Client: The target is the flagellar secretion chaperone FliS from Micrococcales: MSRAANQLAQYNRNAIQSATPTQLLTMLYDRLLLDLHRAEAAQTVGDWTKASEQLLHAQDIVAELQSSLDLTAWSGAEGLFALYAYVNSALINANVNRDIALTHECISHLEPLRATWHEAAGALPSPGAPTPNAGGWNVA

The starting minibinder is: NDNANGLSGSQQRKLKAAIKEIKDLAKKIKKADADGDEEAKEEPSEALQEPFESHSKKGSFAERARRVLLGQ

In silico complex, binder last:
């Protein structure tokens, strides 16, 4: 039903607009892995147009993560930067060469990070999360 | 030396170290939550953004992330 889909789309836009920086980071990772899983599925059935659309959007997310890293402020940043640089190159090659194995490899590196970020951010509420009045909220 | 076919051993070790650091922050948040100490959650929660919060970059990480998620 298009009315319900429009309401869900507006809800998602409002959640993104009101999300905290930590929630936005987990949303970026969620969307990145969604794009990659969709790309892998499309590659599996030979829908190269769909695969390319998903891989290009995934590349936009990786580029933002890479460009946002502060390589001097945090000891772990070099590891993340190397990963993002590799993933950016690998996704270009996965698209150009129609190489599903590169897409799968990228997922294998990124999924543990996504899970780790969610674990770290799990106490923080989001507008769309199932814990609207969890601890840490001002009750006034 | 480094192989263009994947992450080098050195790069993989640095990535594992980054994951450990994030997990250590998660432990701090979980401990504060279990203790009911809401103020103790704020420092580790803010620290989760430190790798991506450039103090000198144009716009905040939040603004840049929203643009990417909304397709702008």

Consultant: All structures and outcomes here are a model's predictions, plausible but not measured.

Client: The first candidate puts glutamine in place of binder Lys14, which salt-bridges target Glu78, and tyrosine in place of Glu21, which hydrogen-bonds to target Trp74 and Ser75. Should I expect a boost in binding?

Consultant: No, expect about the same, so the start remains the working design. Gln14 rests against target Gly79 and Tyr21 against target Trp74. That packing may offset the lost polar bonds.

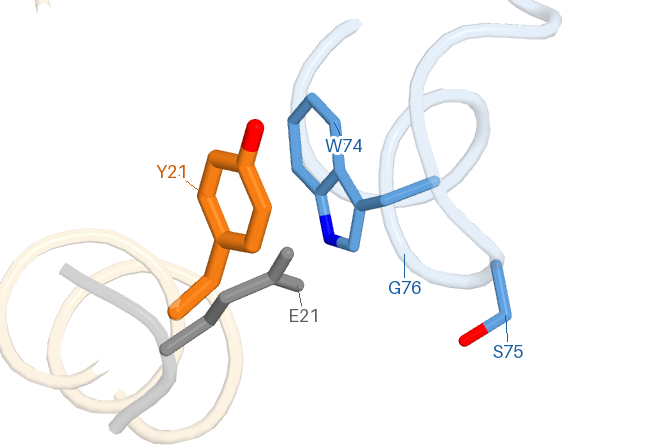
Tyrosine in place of Glu21 near target Trp74 and Ser75, with the old side chain gray, the new one orange and target residues blue. Only one of the repeated predictions is pictured each time, with dashes for its possible hydrogen bonds; the description keeps to bonds found in a majority of the models.

Client: Binder Lys23 lies against target Thr116, and Lys57 hydrogen-bonds to the backbone of target Ser67. Does a candidate with serine and glutamine in their respective places bind more tightly?

Consultant: No; predicted binding is far weaker. The binder cannot be placed reliably, so neither swap can be singled out.

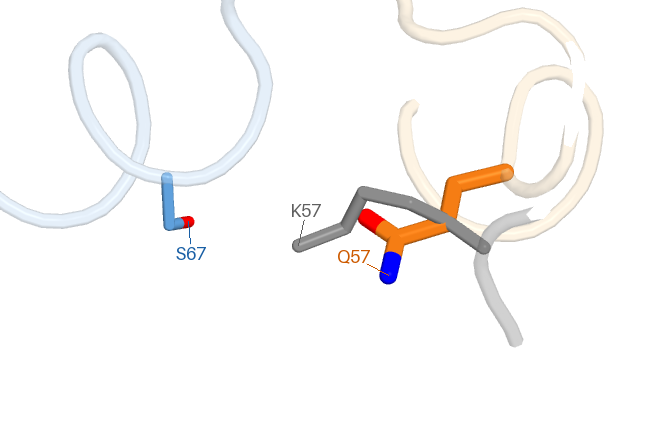
Glutamine in place of Lys57, beside target Ser67.

Client: Would arginine in place of Lys14, the partner of target Glu78, make the binder better?

Consultant: Probably not; it looks worse. Arginine only grazes target Glu78 and Gly79, while binder Leu7 loses target Leu83 and binder Glu21 its hydrogen bond to target Trp74. The glutamine candidate tolerates losing the salt bridge, so these wider disturbances may matter more.

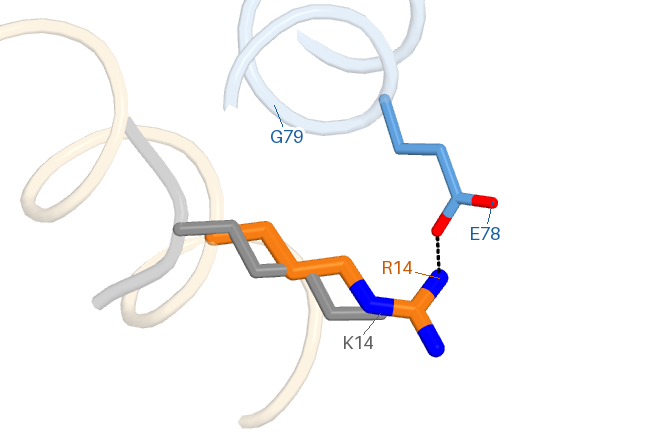
Arginine in place of Lys14, with target Glu78 and Gly79.

Client: Binder Gln11 touches target Ala82, and Arg66 hydrogen-bonds to the target backbone at Ile16, Gln17 and Ala19. Does methionine in place of Gln11, with phenylalanine in place of Arg66, bring stronger binding?

Consultant: No, modelled binding weakens sharply, leaving no dependable arrangement. Phenylalanine cannot donate those hydrogen bonds, though methionine may share the blame.

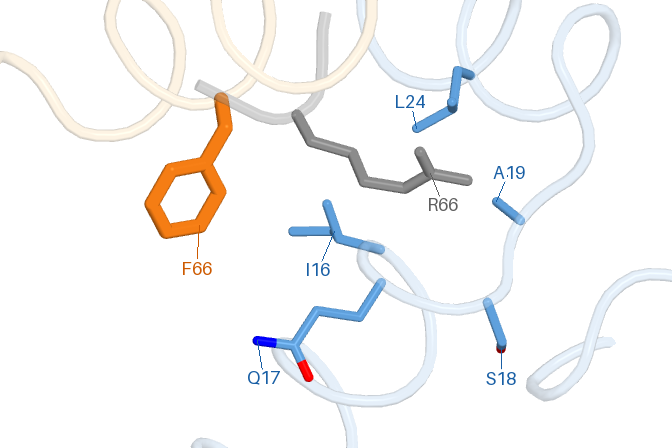
Phenylalanine in place of Arg66, overlaid on the earlier pose by target Ile16, Gln17 and Ala19.

Client: Binder Leu7 nestles against target Leu83, Tyr86 and His109, and Val68 against target Leu28, Ile61 and Glu64. Should I expect a boost from glutamate in place of Leu7 and asparagine in place of Val68?

Consultant: No, expect a steep decline, with the binder's position uncertain. Both swaps put polar groups on largely greasy surfaces, where shedding water is probably costly.

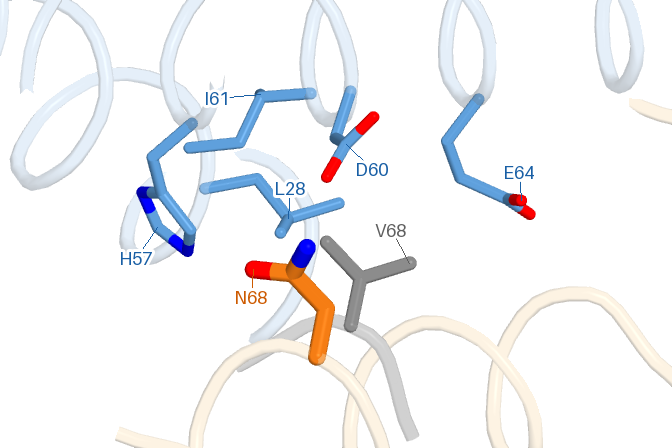
Asparagine in place of Val68, among target Leu28, Ile61 and Glu64.

Client: With valine in place of Glu21, the first-helix partner of target Trp74 and Ser75, does the binder hold more tightly?

Consultant: No; computed binding is much weaker, and no trustworthy complex emerges. Valine offers neither a polar tip nor an aromatic ring, and its branching near the backbone may strain the helix.

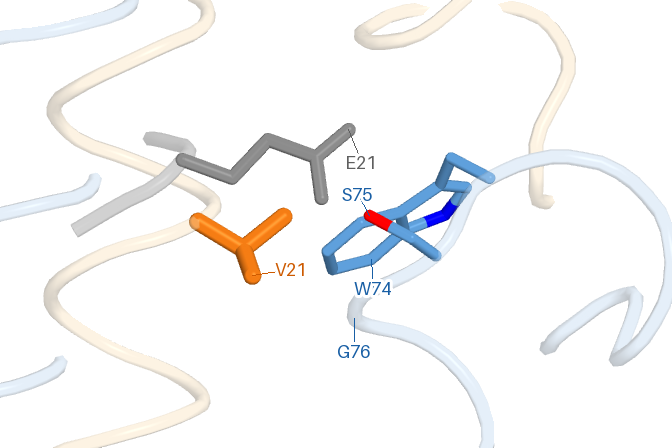
Valine in place of Glu21, near target Trp74 and Ser75.

Client: Binder Ala18 faces target Trp74, Gly76 and Leu80, and Ala26 faces target Glu119 and Ala120. Would tyrosine in place of Ala18 and tryptophan in place of Ala26 make the binder better?

Consultant: Probably not; it looks far worse, with no clear fit. One or both large rings likely overfill spaces that suit small side chains.

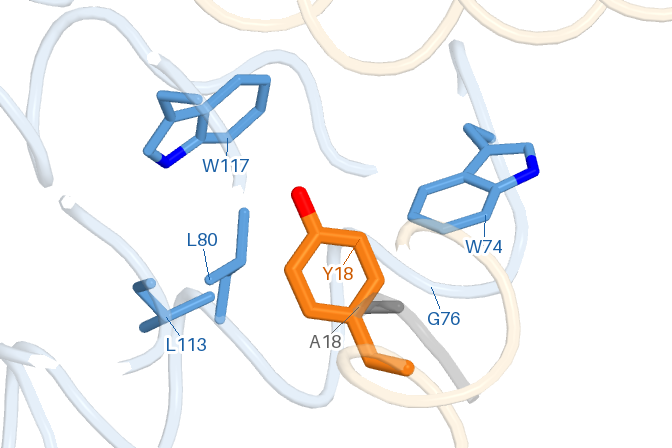
Tyrosine in place of Ala18, with target Trp74, Gly76 and Leu80.

Client: Binder Ser45, in the second helix, just brushes target Leu124. Does threonine there, with valine in place of that same Ala26, bring stronger binding?

Consultant: No; predicted binding roughly matches the working design, so neither is kept. Val26 retains alanine's partners and Thr45 settles against target Leu124, but binder Phe52 loses target Leu65, perhaps cancelling any gain.

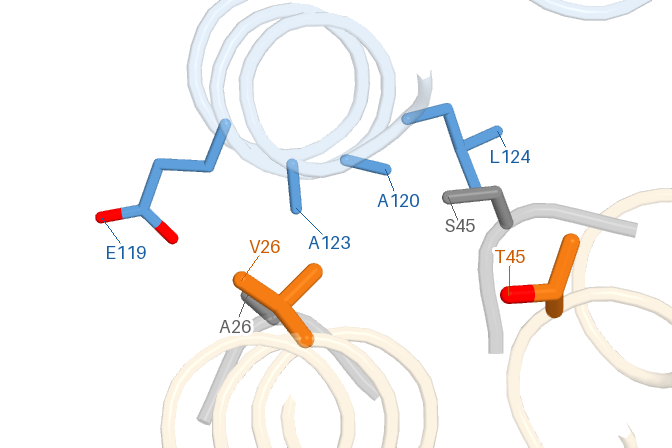
Valine in place of Ala26 and threonine in place of Ser45, along target Glu119, Ala120 and Leu124.

Client: Binder Leu48 touches target Ala120, and Phe52 sits among target Leu25, Leu65, Ser68, Leu69 and Trp117. Should I expect a boost from phenylalanine in place of Leu48 and valine in place of Phe52?

Consultant: No, expect a large decline and no settled placement. Valine may leave the ring's pocket underfilled, or Phe48 may crowd its neighbours.

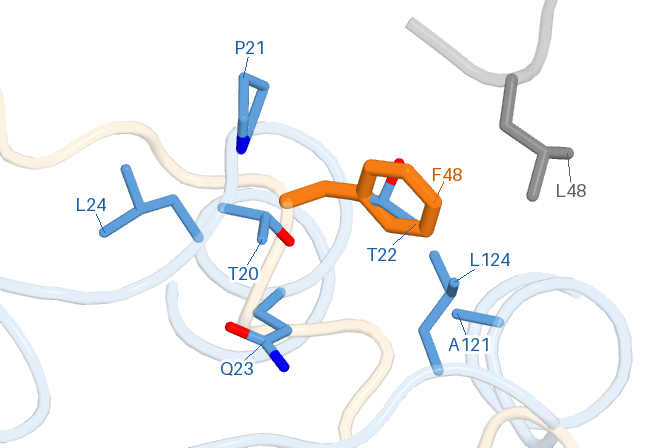
Phenylalanine in place of Leu48, overlaid on the earlier pose near target Thr22, Ala121 and Leu124.

Client: In the binder's third helix, Leu69 contacts target Ile16, Met27 and Leu28. Does a candidate with isoleucine in its place bind more tightly?

Consultant: No; binding is predicted to be weaker. Isoleucine keeps those partners, and backbone hydrogen bonds appear to target Arg31 and His57, so the contacts don't explain the decline.

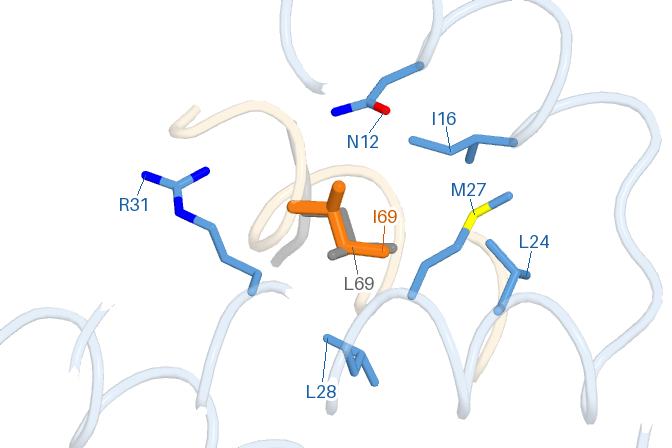
Isoleucine in place of binder Leu69, among target Ile16, Met27, Leu28 and Arg31.

Client: Would the binder be better with alanine in place of Leu7, which covers target Leu83, Tyr86 and His109, and glutamine in place of Glu21, beside target Trp74 and Ser75?

Consultant: Probably not; it looks much worse, and its contacts cannot be trusted. Trimming leucine plausibly removes useful hydrophobic packing, but glutamine could contribute too.

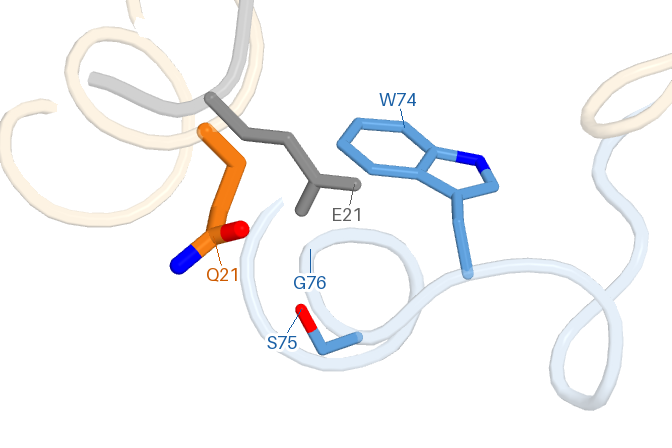
Glutamine in place of Glu21, beside target Trp74 and Ser75.

Client: Binder Ala26 meets target Glu119 and Ala120, and Phe61 meets target Pro21, Leu25, Leu28 and Ser68. Does valine in place of Ala26, with tryptophan in place of Phe61, bring stronger binding?

Consultant: Yes, much stronger binding is predicted, and this becomes the working design. Val26 touches target Ala120 and Ala123. Trp61 lies against target Pro21, Leu24 and Leu28 and hydrogen-bonds to target Ser68. Elsewhere, binder Lys23 replaces Lys30 in the salt bridge to target Glu119.

Tryptophan's broad ring and NH group seem suited to a greasy patch with a serine at its edge. Since the earlier candidate containing Val26 gains nothing, tryptophan is the likelier cause, but no candidate isolates it.

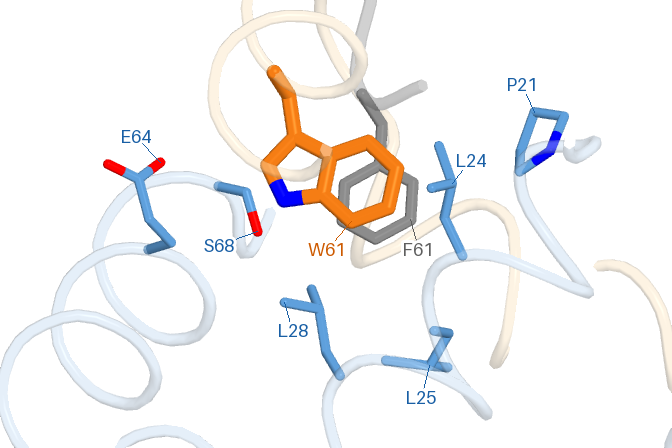
Tryptophan in place of Phe61, with target Pro21, Leu24, Leu28 and Ser68.

Client: Binder Phe52 now sits among target Thr22, Leu25, Trp117, Ala120, Ala121 and Leu124, and Lys57 touches target Asp70. Should I expect a boost from tyrosine in place of Phe52 and arginine in place of Lys57?

Consultant: No, expect a severe decline. Tyr52 hydrogen-bonds to the target backbone at Trp117 and Ala121 but loses packing against Ala121 and Leu124, while Arg57 shifts to target Ala73. Burying a hydroxyl may cost more than those bonds repay, though arginine's share is unknown.

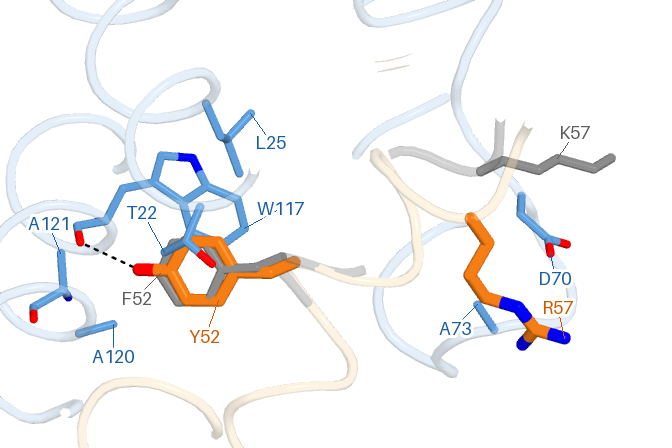
Tyrosine in place of Phe52 and arginine in place of Lys57, with target Asp70, Ala73, Trp117 and Ala121.

Client: With aspartate in place of Val26, which rests on target Ala120 and Ala123, does the binder hold more tightly?

Consultant: No; expected binding is far weaker, with no convincing fit. A negative charge probably suits neither those alanines nor nearby target Glu119.

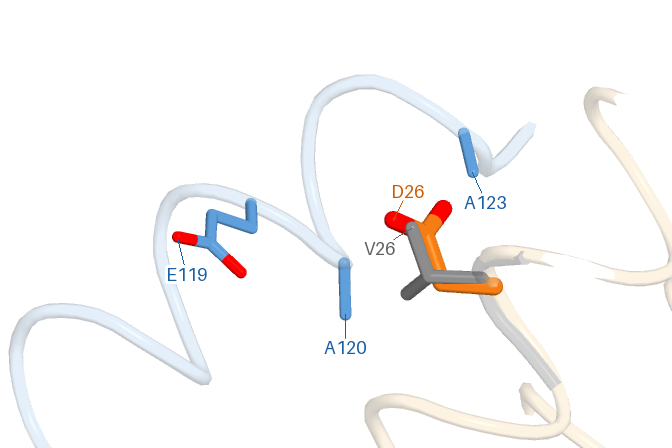
Aspartate in place of Val26, facing target Glu119, Ala120 and Ala123.

Client: Would glutamate in place of Leu48, now against target Ala120 and Leu124, make the binder better?

Consultant: Probably not; it looks far worse, and where it sits is unclear. This nonpolar stretch of target helix likely offers nothing to compensate a buried charge.

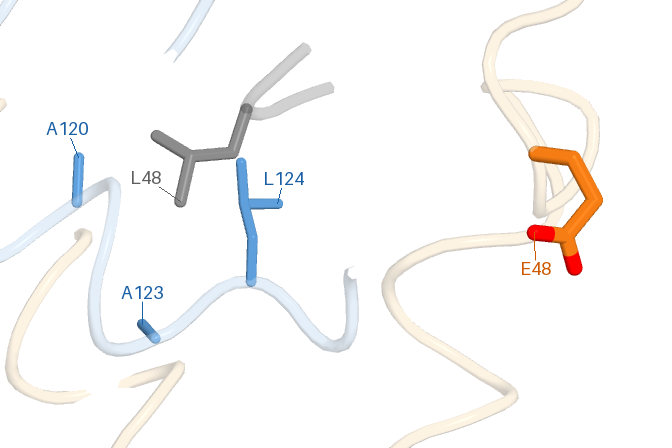
Glutamate in place of Leu48, overlaid on the earlier pose by target Ala120, Ala123 and Leu124.

Client: Does alanine in place of Arg66, which grips the target backbone at Ile16, Gln17 and Ala19, bring stronger binding?

Consultant: No, modelled binding weakens. Alanine touches only target Ile16, and some distant contacts go, including binder His55 against target Tyr84. This lone swap suggests that arginine's reach and hydrogen bonds help anchor the third helix.

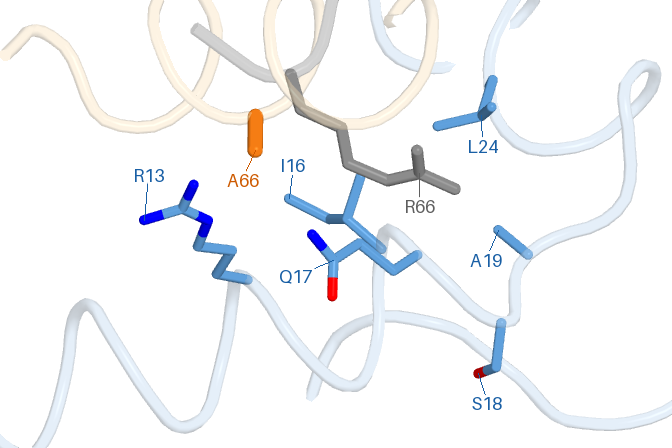
Alanine in place of Arg66, near target Ile16, Gln17 and Ala19.

Client: Binder Leu69 now touches target Arg31 as well as Ile16, Met27 and Leu28. Should I expect isoleucine in its place to boost this working design?

Consultant: No, expect no real change, and leucine stays. Isoleucine keeps the hydrophobic partners, and its backbone hydrogen-bonds to target Arg31. The same swap looks harmful in the starting design, so its cost apparently depends on the surrounding interface.

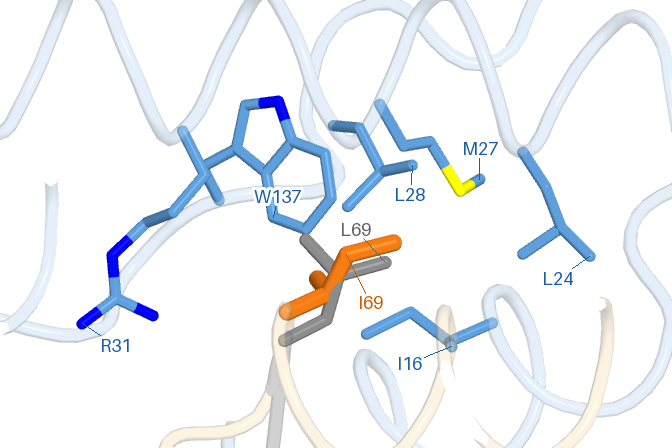
Isoleucine in place of binder Leu69, with target Ile16, Met27, Leu28 and Arg31.

Client: In the binder's second helix, Pro51 leans on target Trp74 and Trp117. Does a candidate with isoleucine in its place bind more tightly?

Consultant: Yes, it is predicted to bind more tightly, and it becomes the working design. Ile51 touches the same tryptophans, while target Trp74 loses its hydrogen bond to binder Glu21 and its contact with binder Glu50. The contacts alone don't explain the gain; isoleucine may fill the space better or steady the helix by restoring a backbone NH.

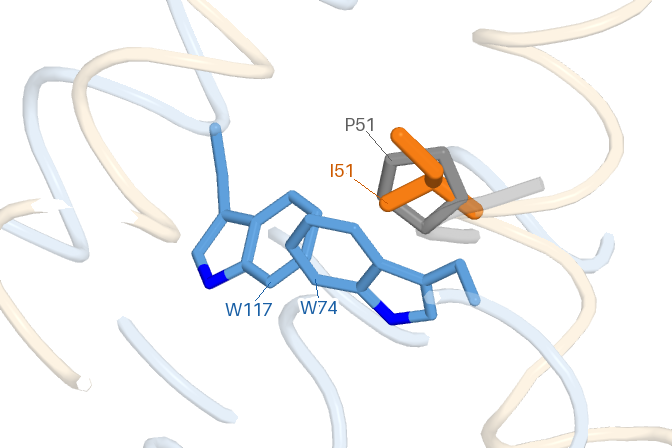
Isoleucine in place of Pro51, beside target Trp74 and Trp117.

Client: Binder Glu21 still rests on target Trp74 and hydrogen-bonds to target Ser75. Would aspartate in its place make the binder better?

Consultant: Probably not; it looks unchanged, so glutamate stays. The shorter side chain hardly reaches either partner. Those contacts therefore seem dispensable here, and losing them may not be what undoes the earlier valine candidate.

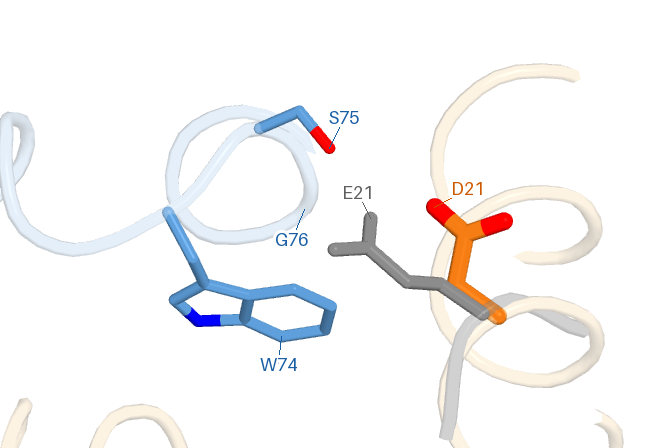
Aspartate in place of Glu21, near target Trp74 and Ser75.

Client: Which design comes out best overall?

Consultant: The one carrying Val26, Ile51 and Trp61, predicted to bind far better than the start: NDNANGLSGSQQRKLKAAIKEIKDLVKKIKKADADGDEEAKEEPSEALQEIFESHSKKGSWAERARRVLLGQ

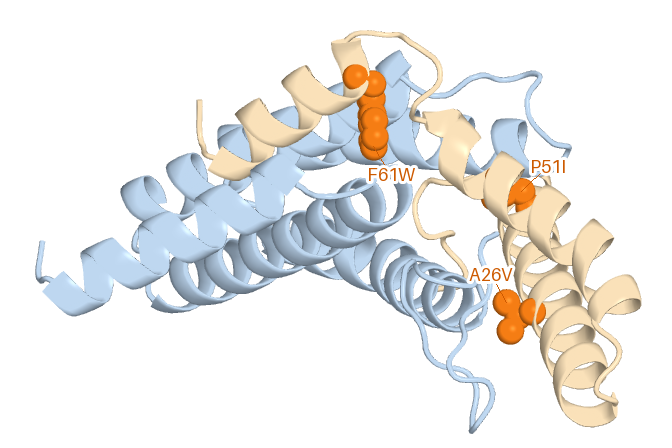
The whole final complex, with the target pale blue, the binder pale orange and side chains that differ from the start as orange spheres.

Client: What does this target want from a binder?

Consultant: The predictions favor closely fitted hydrophobic side chains. On the binder's second helix, that means Leu48 against target Ala120 and Leu124, Ile51 against target Trp74 and Trp117, and Phe52 in the neighbouring pocket. On the third, they favor Trp61 bonding to target Ser68, nonpolar Val68 and Leu69, and Arg66 reaching the target backbone. Toward the binder's other end, they favor Leu7 over target Leu83 and Tyr86, Lys14 rather than arginine by target Glu78, and small nonpolar residues at 18 and 26.

They argue against negative charge at binder positions 26 and 48, valine at 21, and trimming Arg66. Large rings at 18 and 26, polar residues at 7 and 68, and replacements for Phe52 also look risky, though that evidence comes only from paired swaps.